# Fitting a minibinder to a Vibrio DUF1835 protein

The target is a DUF1835 domain-containing protein from Vibrio, possibly represented here by a single domain. Its site combines several helices, nearby loops and a β-strand edge, and faces a four-stranded minibinder of 69 residues.

Target sequence: MQSYQDLERDGDYVVWVGQSVDEQLMLRLLCSVLPEHSLFLADVTTGQLDKGTIPIVGACSTKELTSVIPVPIDIFQQAKLAKEWDSILVCRNMVRTWNGSAIVSHDETFFDEALLSAIGSRVCVAAEAIGRVLGDYVGQVGDTFLCYRLRVLILKGIVCAVGEGPLFRSQLSLAL

Starting binder: RIRVEMYLNREFDYDDDGELIEIITYTLIFEDDDGDLTIITITLTYILDDDGDELKLASEDVDIERKKK

The two are predicted to dock like this:
């Protein structure tokens, strides 16, 4: 990460974060890129969020985001987060989740049971099954990864798929 | 103060040979008080090795764009 040395060292950088694994990964990357810079954390969980709001920056309304007061990240925490990024870089896991306090790495099959449960005992459309998993794990997994796993489950004969169009339009059922 | 917006996109796809690829795009947008932007885009491409168990970094592209008010 050598290209970032030109960024202004004297600036106060305000960084927005929420409870998605992607936001937490990006915070650690940013600490690695700006190791000696003045950073302020605007954590949406400290704001006045309406009941039922998903605490992810992109899911908050402007009014909710305005309620967040940025706080400085001390230099020791900034260095700790940068070091966590180095550890993340050496880890080759495809699946990571945020548990509220830490980034947790998992085997690639981590979401397979959730996909099978979302299909259930009746025929369903793949987009609906994927949508159910996305909804149960908001901010933890993307649709293209779930498509990859679904293709593996179909290849292994665990899931039956009918349809000639794109995967997300296929009708699914469990082979069992 | 410099406002930082951060985006991560992780996408899984297949190459022409049917091998799994992972494309990770990190986007950092820095906006200063004058409205000038610095946009850093890092694109990493990982490919599955022949043993099928490990994604390995195949390419890294870094783009820096500066837009003045």
């Amino acid at each position: 990460m050598q290209s970032y040395q030109d960024l202004e060292r004297d600036g106060d950088y305000v960084v927005w974060v929420g409870q998605s694994v992607d936001e937490q990964l990006m915070l650690r990357l940013l600490c690695s890129v700006l190791p000696e810079h003045s950073l302020f954390l605007a954590d949406v969980t400290t704001g006045q969020l309406d009941k039922g709001t998903i605490p992810i920056v992109g899911a908050c309304s402007t009014k909710e985001l305005t309620s967040v007061i940025p706080v400085p990240i001390d230099i020791f925490q900034q260095a700790k987060l940068a070091k966590e990024w180095d550890s993340i870089l050496v880890c080759r896991n495809m699946v990571r989740t945020w548990n509220g306090s830490a980034i947790v790495s998992h085997d690639e099959t981590f979401f397979d049971e959730a996909l099978l449960s979302a299909i259930g005992s009746r025929v369903c459309v793949a987009a609906e099954a994927i949508g159910r998993v996305l909804g149960d794990y908001v901010g933890q997994v993307g649709d293209t990864f779930l498509c990859y796993r679904l293709r593996v489950l179909i290849l292994k004969g665990i899931v039956c798929a009918v349809g000639e169009g794109p995967l997300f339009r296929s009708q699914l059922s469990l082979a069992l | 103060r410099i406002r930082v917006e951060m985006y991560l996109n992780r996408e899984f796809d297949y190459d022409d040979d049917g091998e799994l690829i992972e494309i990770i795009t990190y986007t950092l947008i820095f906006e200063d008080d004058d409205g000038d932007l610095t946009i850093i885009t890092i694109t990493l491409t990982y490919i599955l090795d022949d043993d099928g168990d490990e994604l390995k970094l195949a390419s890294e592209d870094v783009d820096i764009e500066r837009k003045k008010k």

All structures and binding outcomes here are computed predictions, not measurements. Each variant adds mutations to the template, the best binder so far.

## Around the target's helices and loops

Binder Arg10 only grazes target Asp22, Leu25, Met94 and Thr144. What does glutamine in place of Arg10 do?

Predicted affinity rises, and this variant becomes the template. The glutamine brushes target Arg92, Thr144 and Phe145, while binder Glu22 and Ile24 settle against Arg92 and binder Phe12 reaches target Tyr148. Removing a positive charge may ease the approach to Arg92.

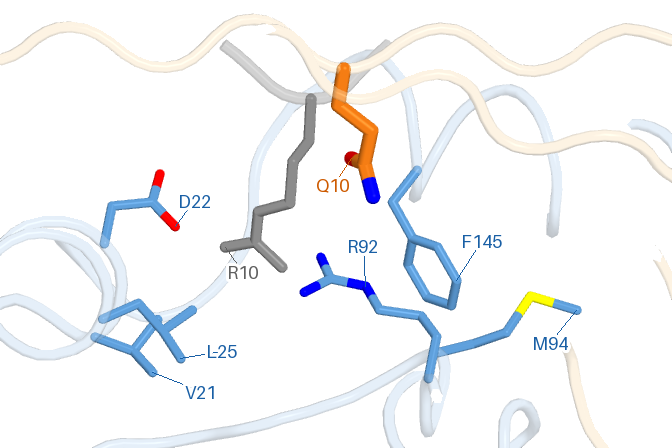
Glutamine (orange) in place of binder Arg10 (gray), with target residues including Asp22, Arg92 and Phe145 in blue. Here and below, any dashes link polar atoms that lie close in one sampled model; the discussion ignores those that don't recur across predictions.

Binder Tyr26 lies against target Met26, Leu29 and Trp85. How does phenylalanine in place of Tyr26 fare?

Predicted affinity falls sharply. The ring keeps only Trp85, and binder Glu54 takes over Glu22's salt bridge to target Arg92. The missing hydroxyl may help orient the ring, although no hydrogen bond is evident to explain so large a loss.

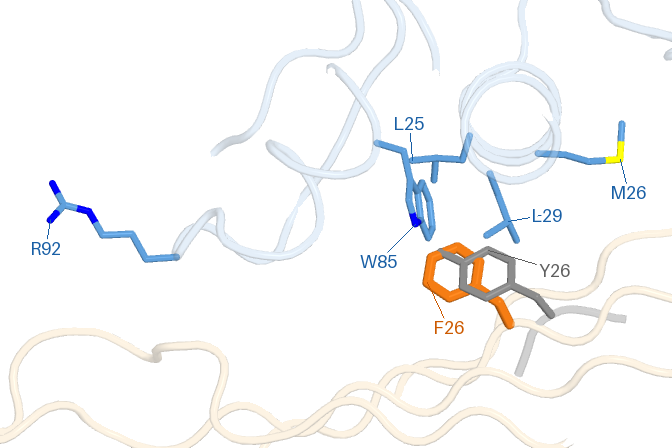
Phenylalanine in place of binder Tyr26, with target Met26, Leu29, Trp85 and Arg92.

## The strand edge and its surroundings

Binder Val4 forms a backbone hydrogen bond with target Val14 and nestles among Tyr13, Val15 and Leu30. Binder Arg1, Leu44 and Arg66 touch target Val14, Leu89 and Asp6, respectively. What follows from tryptophan in place of Arg1, asparagine in place of Val4, phenylalanine in place of Leu44 and glutamate in place of Arg66?

The set is predicted to be very harmful. Binder Phe44 adds target Trp85, but Asn4 and Ile2 each lose a backbone bond, and Glu66 has no stable partner. A polar asparagine in a hydrophobic pocket is one plausible cause.

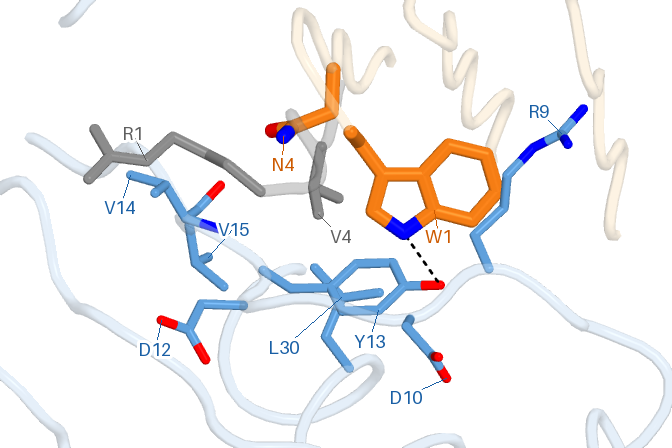
Asparagine in place of binder Val4 and tryptophan in place of Arg1, with target Asp12, Val14 and Leu30.

Binder Glu54, in a loop, rests on target Cys91. What about glutamine in place of Glu54?

Predicted affinity is about unchanged, and the template stays. The glutamine skims target Cys91, Arg92 and Asn93, suggesting that the charge contributes little.

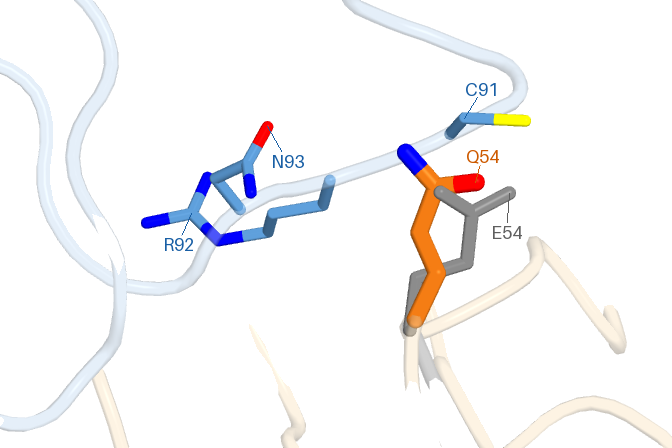
Glutamine in place of binder Glu54, with target Cys91, Arg92 and Asn93.

On the binder's third strand, Ile42 meets target Leu29. What is the effect of valine in place of Ile42?

Predicted affinity falls steeply. Valine misses Leu29 and scarcely reaches target Tyr4, while binder Tyr46 loses target Leu89. Isoleucine's extra carbon probably helps seat the sheet against the helix.

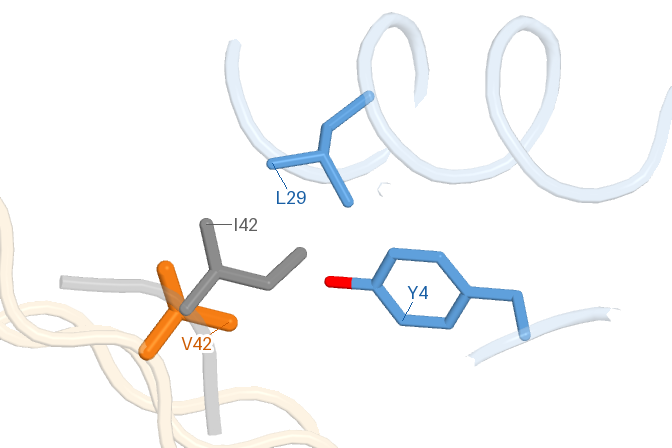
Valine in place of binder Ile42, with target Tyr4 and Leu29.

Binder Val4 pairs with target Val14, Leu8 touches target Met26, Ile40 meets target Tyr4 and Leu7, and Val62 grazes target Ser3 and Tyr4. What happens with phenylalanine in place of Val4, lysine in place of Leu8, tryptophan in place of Ile40 and leucine in place of Val62?

Together they are predicted to be strongly harmful. Binder Lys8 gains a salt bridge to target Asp22 and Trp40 reaches target Val33, but binder positions 2 and 4 both lose their backbone bonds to Val14. The added bulk may pry the paired strands apart.

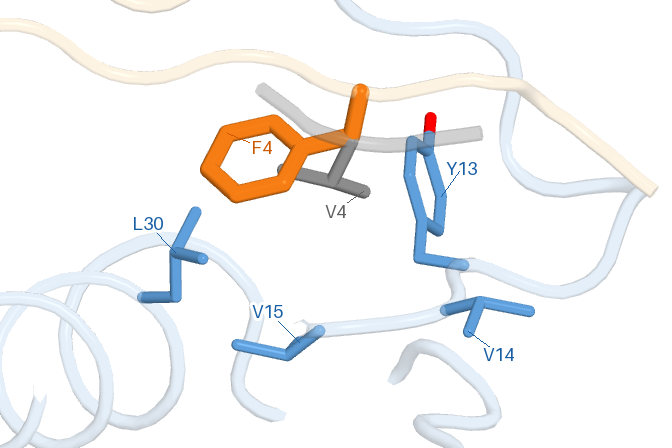
Phenylalanine in place of binder Val4, with target Tyr13, Val14, Val15 and Leu30.

Binder Met6, on the first strand, sits among target Val15, Met26 and Leu30. How does glutamine in place of Met6 compare?

Predicted affinity falls a long way, and the binder cannot be placed reliably. Glutamine is similar in length, so the likely cost is burying a polar amide among hydrophobic side chains.

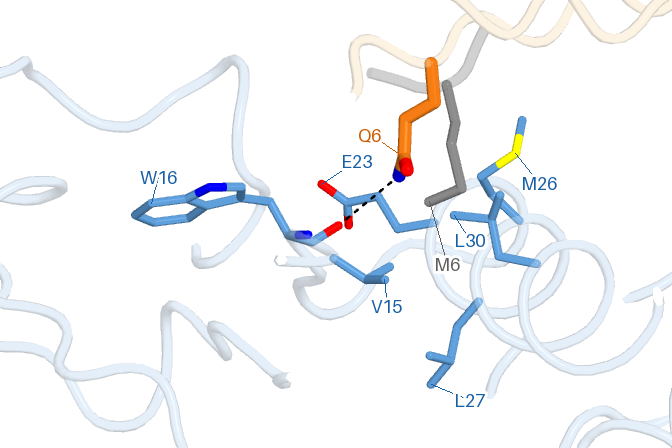
Glutamine in place of binder Met6, with target Val15, Met26 and Leu30.

Along that strand, Val4 and Leu8 contact target Val14 and Met26, Gln10 brushes target Arg92, and Phe12 lies on target Thr144, Phe145 and Tyr148. What comes of methionine in place of Val4, lysine in place of both Leu8 and Gln10, and tryptophan in place of Phe12?

This variant is predicted to be very harmful, with no dependable arrangement from which to read contacts. Crowding at binder position 4 or 12, or restored positive charge at 10, could contribute.

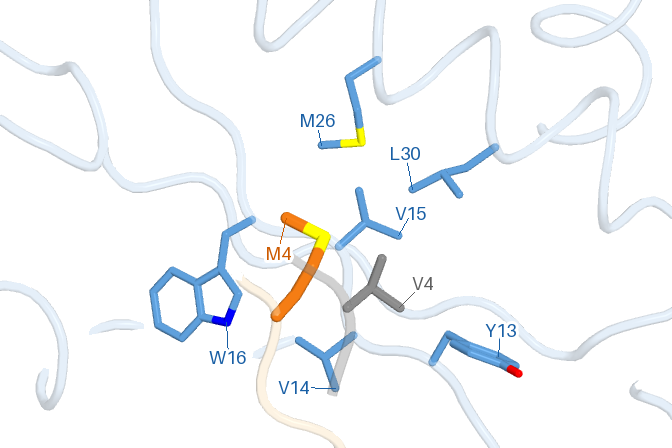
Methionine in place of binder Val4, with target Tyr13, Val14, Val15 and Leu30.

## Across the face of the binder's sheet

Binder Leu8 touches target Met26, Ile40 meets target Tyr4 and Leu7, Glu60 grazes target Tyr4 and Leu89, and Arg66 rests on target Asp6. What results from methionine in place of Leu8, leucine in place of Ile40, isoleucine in place of Glu60 and lysine in place of Arg66?

The combination is predicted to be helpful, and all four mutations enter the template. Met8 keeps target Met26, Leu40 spans target Tyr4 and Val33, Ile60 lies against target Gln2 and Leu89, and Lys66 hydrogen-bonds to the backbone of target Asp6. Broader hydrophobic contact and the new bond may share the credit.

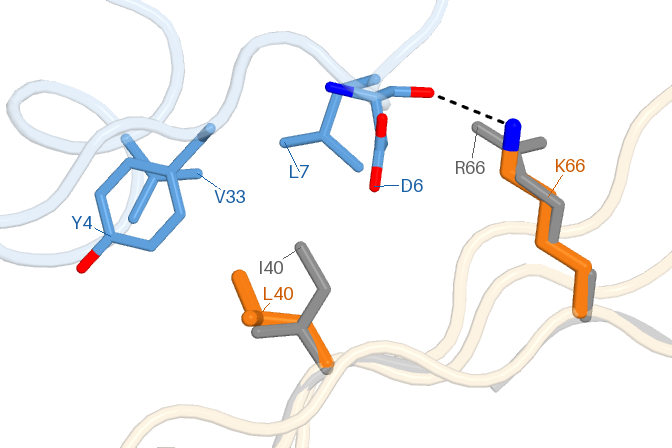
Leucine in place of binder Ile40 and lysine in place of Arg66, with target Tyr4, Asp6, Leu7 and Val33.

Binder Ile2 bonds through its backbone to target Asp12 and Val14 and touches Glu8, Gly11 and Tyr13. Binder Leu20 and Leu57 meet target Tyr148 and Leu89, respectively. What about lysine in place of Ile2, with phenylalanine in place of both Leu20 and Leu57?

Predicted affinity falls greatly, and no trustworthy complex emerges. Lysine may unsettle the strand pairing, or the rings may be too bulky; this variant cannot distinguish them.

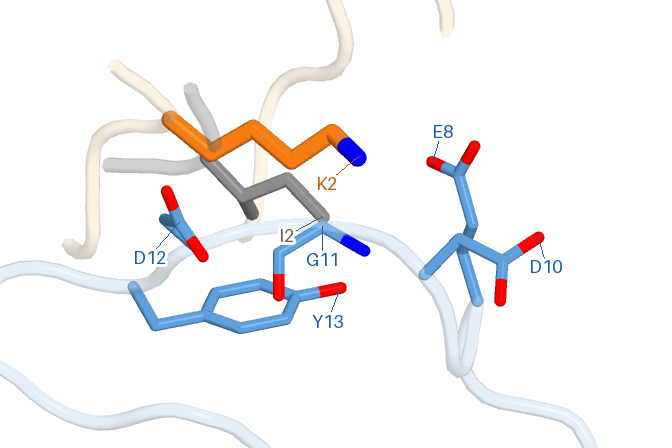
Lysine in place of binder Ile2, with target Glu8, Asp12 and Tyr13.

Binder Arg3 skims target Val14, Leu20 contacts target Tyr148, and Leu28 hardly reaches target Leu30 and Val33. How do tyrosine in place of Arg3, valine in place of Leu20 and phenylalanine in place of Leu28 fare?

Predicted affinity rises, making this the template. Tyr3 covers target Val14 and Trp16, Val20 retains target Tyr148, and Phe28 presses against target Met26, Leu29 and Leu30. The rings plausibly fill underused space, though neither is tested alone.

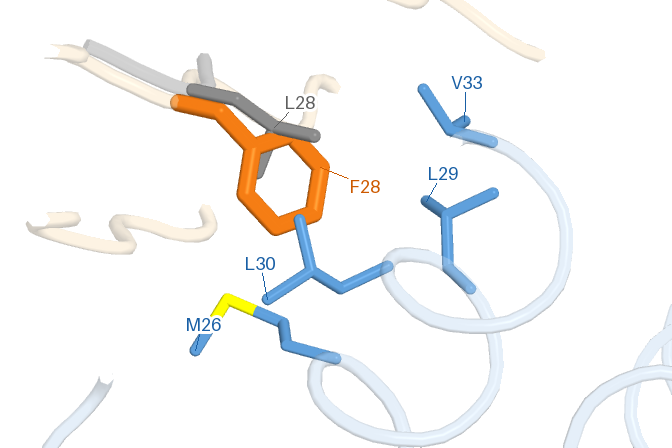
Phenylalanine in place of binder Leu28, with target Met26, Leu29, Leu30 and Val33.

## The first strand and the rim

Binder Arg1 touches target Val14, Ile2 pairs with the target strand, Tyr7 grazes target Met26, and Met8 meets target Asp22 and Met26. What happens with leucine in place of Arg1, methionine in place of Ile2, leucine in place of Tyr7 and serine in place of Met8?

The mutations are predicted to be harmless overall, but are not carried forward. Met2 preserves both backbone bonds and Ser8 hydrogen-bonds to target Asp22. Binder Val4 gains a backbone bond to target Trp16 but loses Leu30, so gains and losses may cancel.

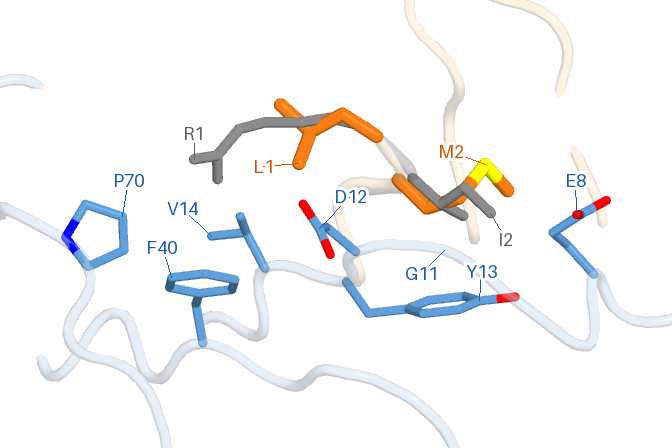
Methionine in place of binder Ile2 and leucine in place of Arg1, with target Asp12, Tyr13 and Val14.

In this template, binder Glu54 has no lasting target contact. What does serine in place of Glu54 do?

Predicted affinity holds about level, and the template is retained. Serine merely brushes target Arg92, consistent with a peripheral position.

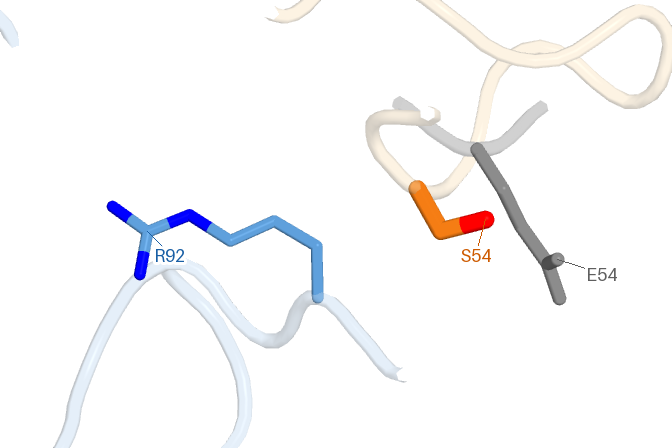
Serine in place of binder Glu54, with target Arg92.

Binder Phe12 lies on target Thr144, Phe145 and Tyr148, Val20 also touches Tyr148, and Lys66 bonds to target Asp6. What follows from valine in place of Phe12, alanine in place of Val20 and tryptophan in place of Lys66?

There is a large fall in predicted affinity. Val12 makes a backbone hydrogen bond to target Thr144 but loses Phe145, while Ala20 keeps Tyr148. Trp66 touches target Asp6 and Arg9 without a hydrogen bond, and binder Glu22 loses its salt bridge to target Arg92. Thinner aromatic packing and lost polar bonds could both matter.

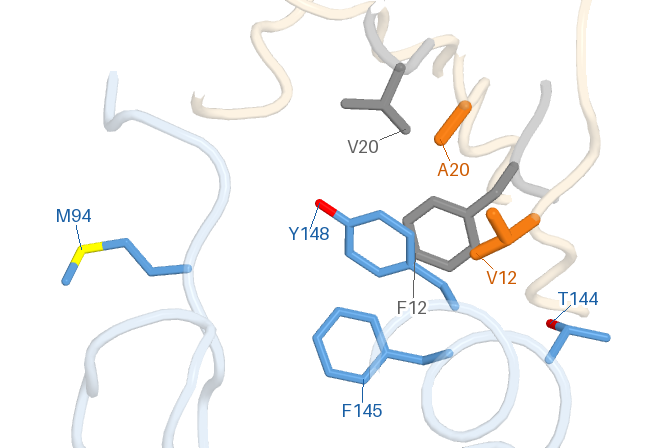
Valine in place of binder Phe12 and alanine in place of Val20, with target Thr144, Phe145 and Tyr148.

Binder Tyr3 covers target Val14 and Trp16, Val4 pairs with the target strand, and Leu40 spans target Tyr4 and Val33. What about leucine in place of Tyr3, isoleucine in place of Val4 and serine in place of Leu40?

These are predicted to be severely harmful. Ile4 has no persistent contact, Leu3 and Ser40 only skim the target, and binder Ile2 loses its backbone bond to target Asp12. The strand appears displaced, perhaps through crowding at position 4 and lost hydrophobic support nearby.

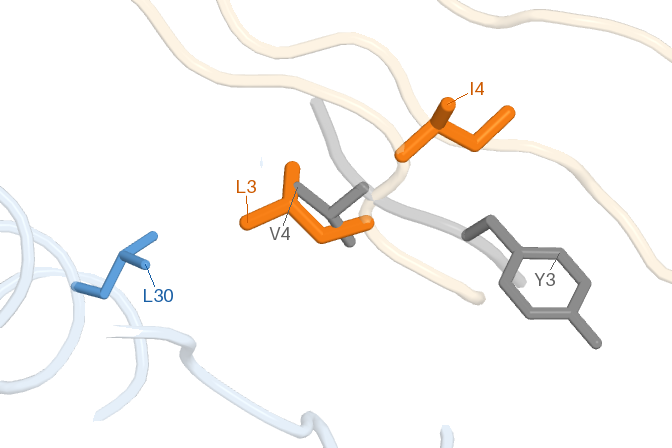
Isoleucine in place of binder Val4 and leucine in place of Tyr3, with target Leu30 and the old binder overlaid on the new pose.

## What this target wants

The best design, predicted to bind far better than the start, carries Tyr3, Met8, Gln10, Val20, Phe28, Leu40, Ile60 and Lys66.

Its sequence: RIYVEMYMNQEFDYDDDGEVIEIITYTFIFEDDDGDLTILTITLTYILDDDGDELKLASIDVDIEKKKK

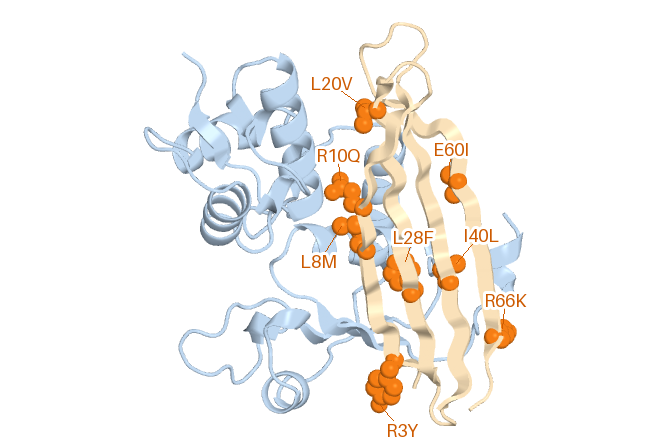
The final complex, with the target pale blue, the binder pale orange and side chains that differ from the start as orange spheres.

The predictions favor backbone pairing of binder positions 2 and 4 with target Asp12 and Val14, using isoleucine or methionine at 2 and compact valine at 4. Every replacement of Val4 accompanies a large predicted loss, though always alongside other mutations.

Against the helix bearing target Met26, Leu29 and Leu30, single mutations support keeping binder Met6, Tyr26 and Ile42. Neutral glutamine is favored over arginine at binder position 10. Grouped mutations point, less certainly, to aromatics at 3, 12 and 28, medium-sized hydrophobic residues at 20, 40 and 60, and lysine at 66.

Binder position 54 tolerates both polar replacements tried. The predictions discourage polar side chains in the hydrophobic center, extra bulk at position 4, and even small trims to binder Tyr26 or Ile42.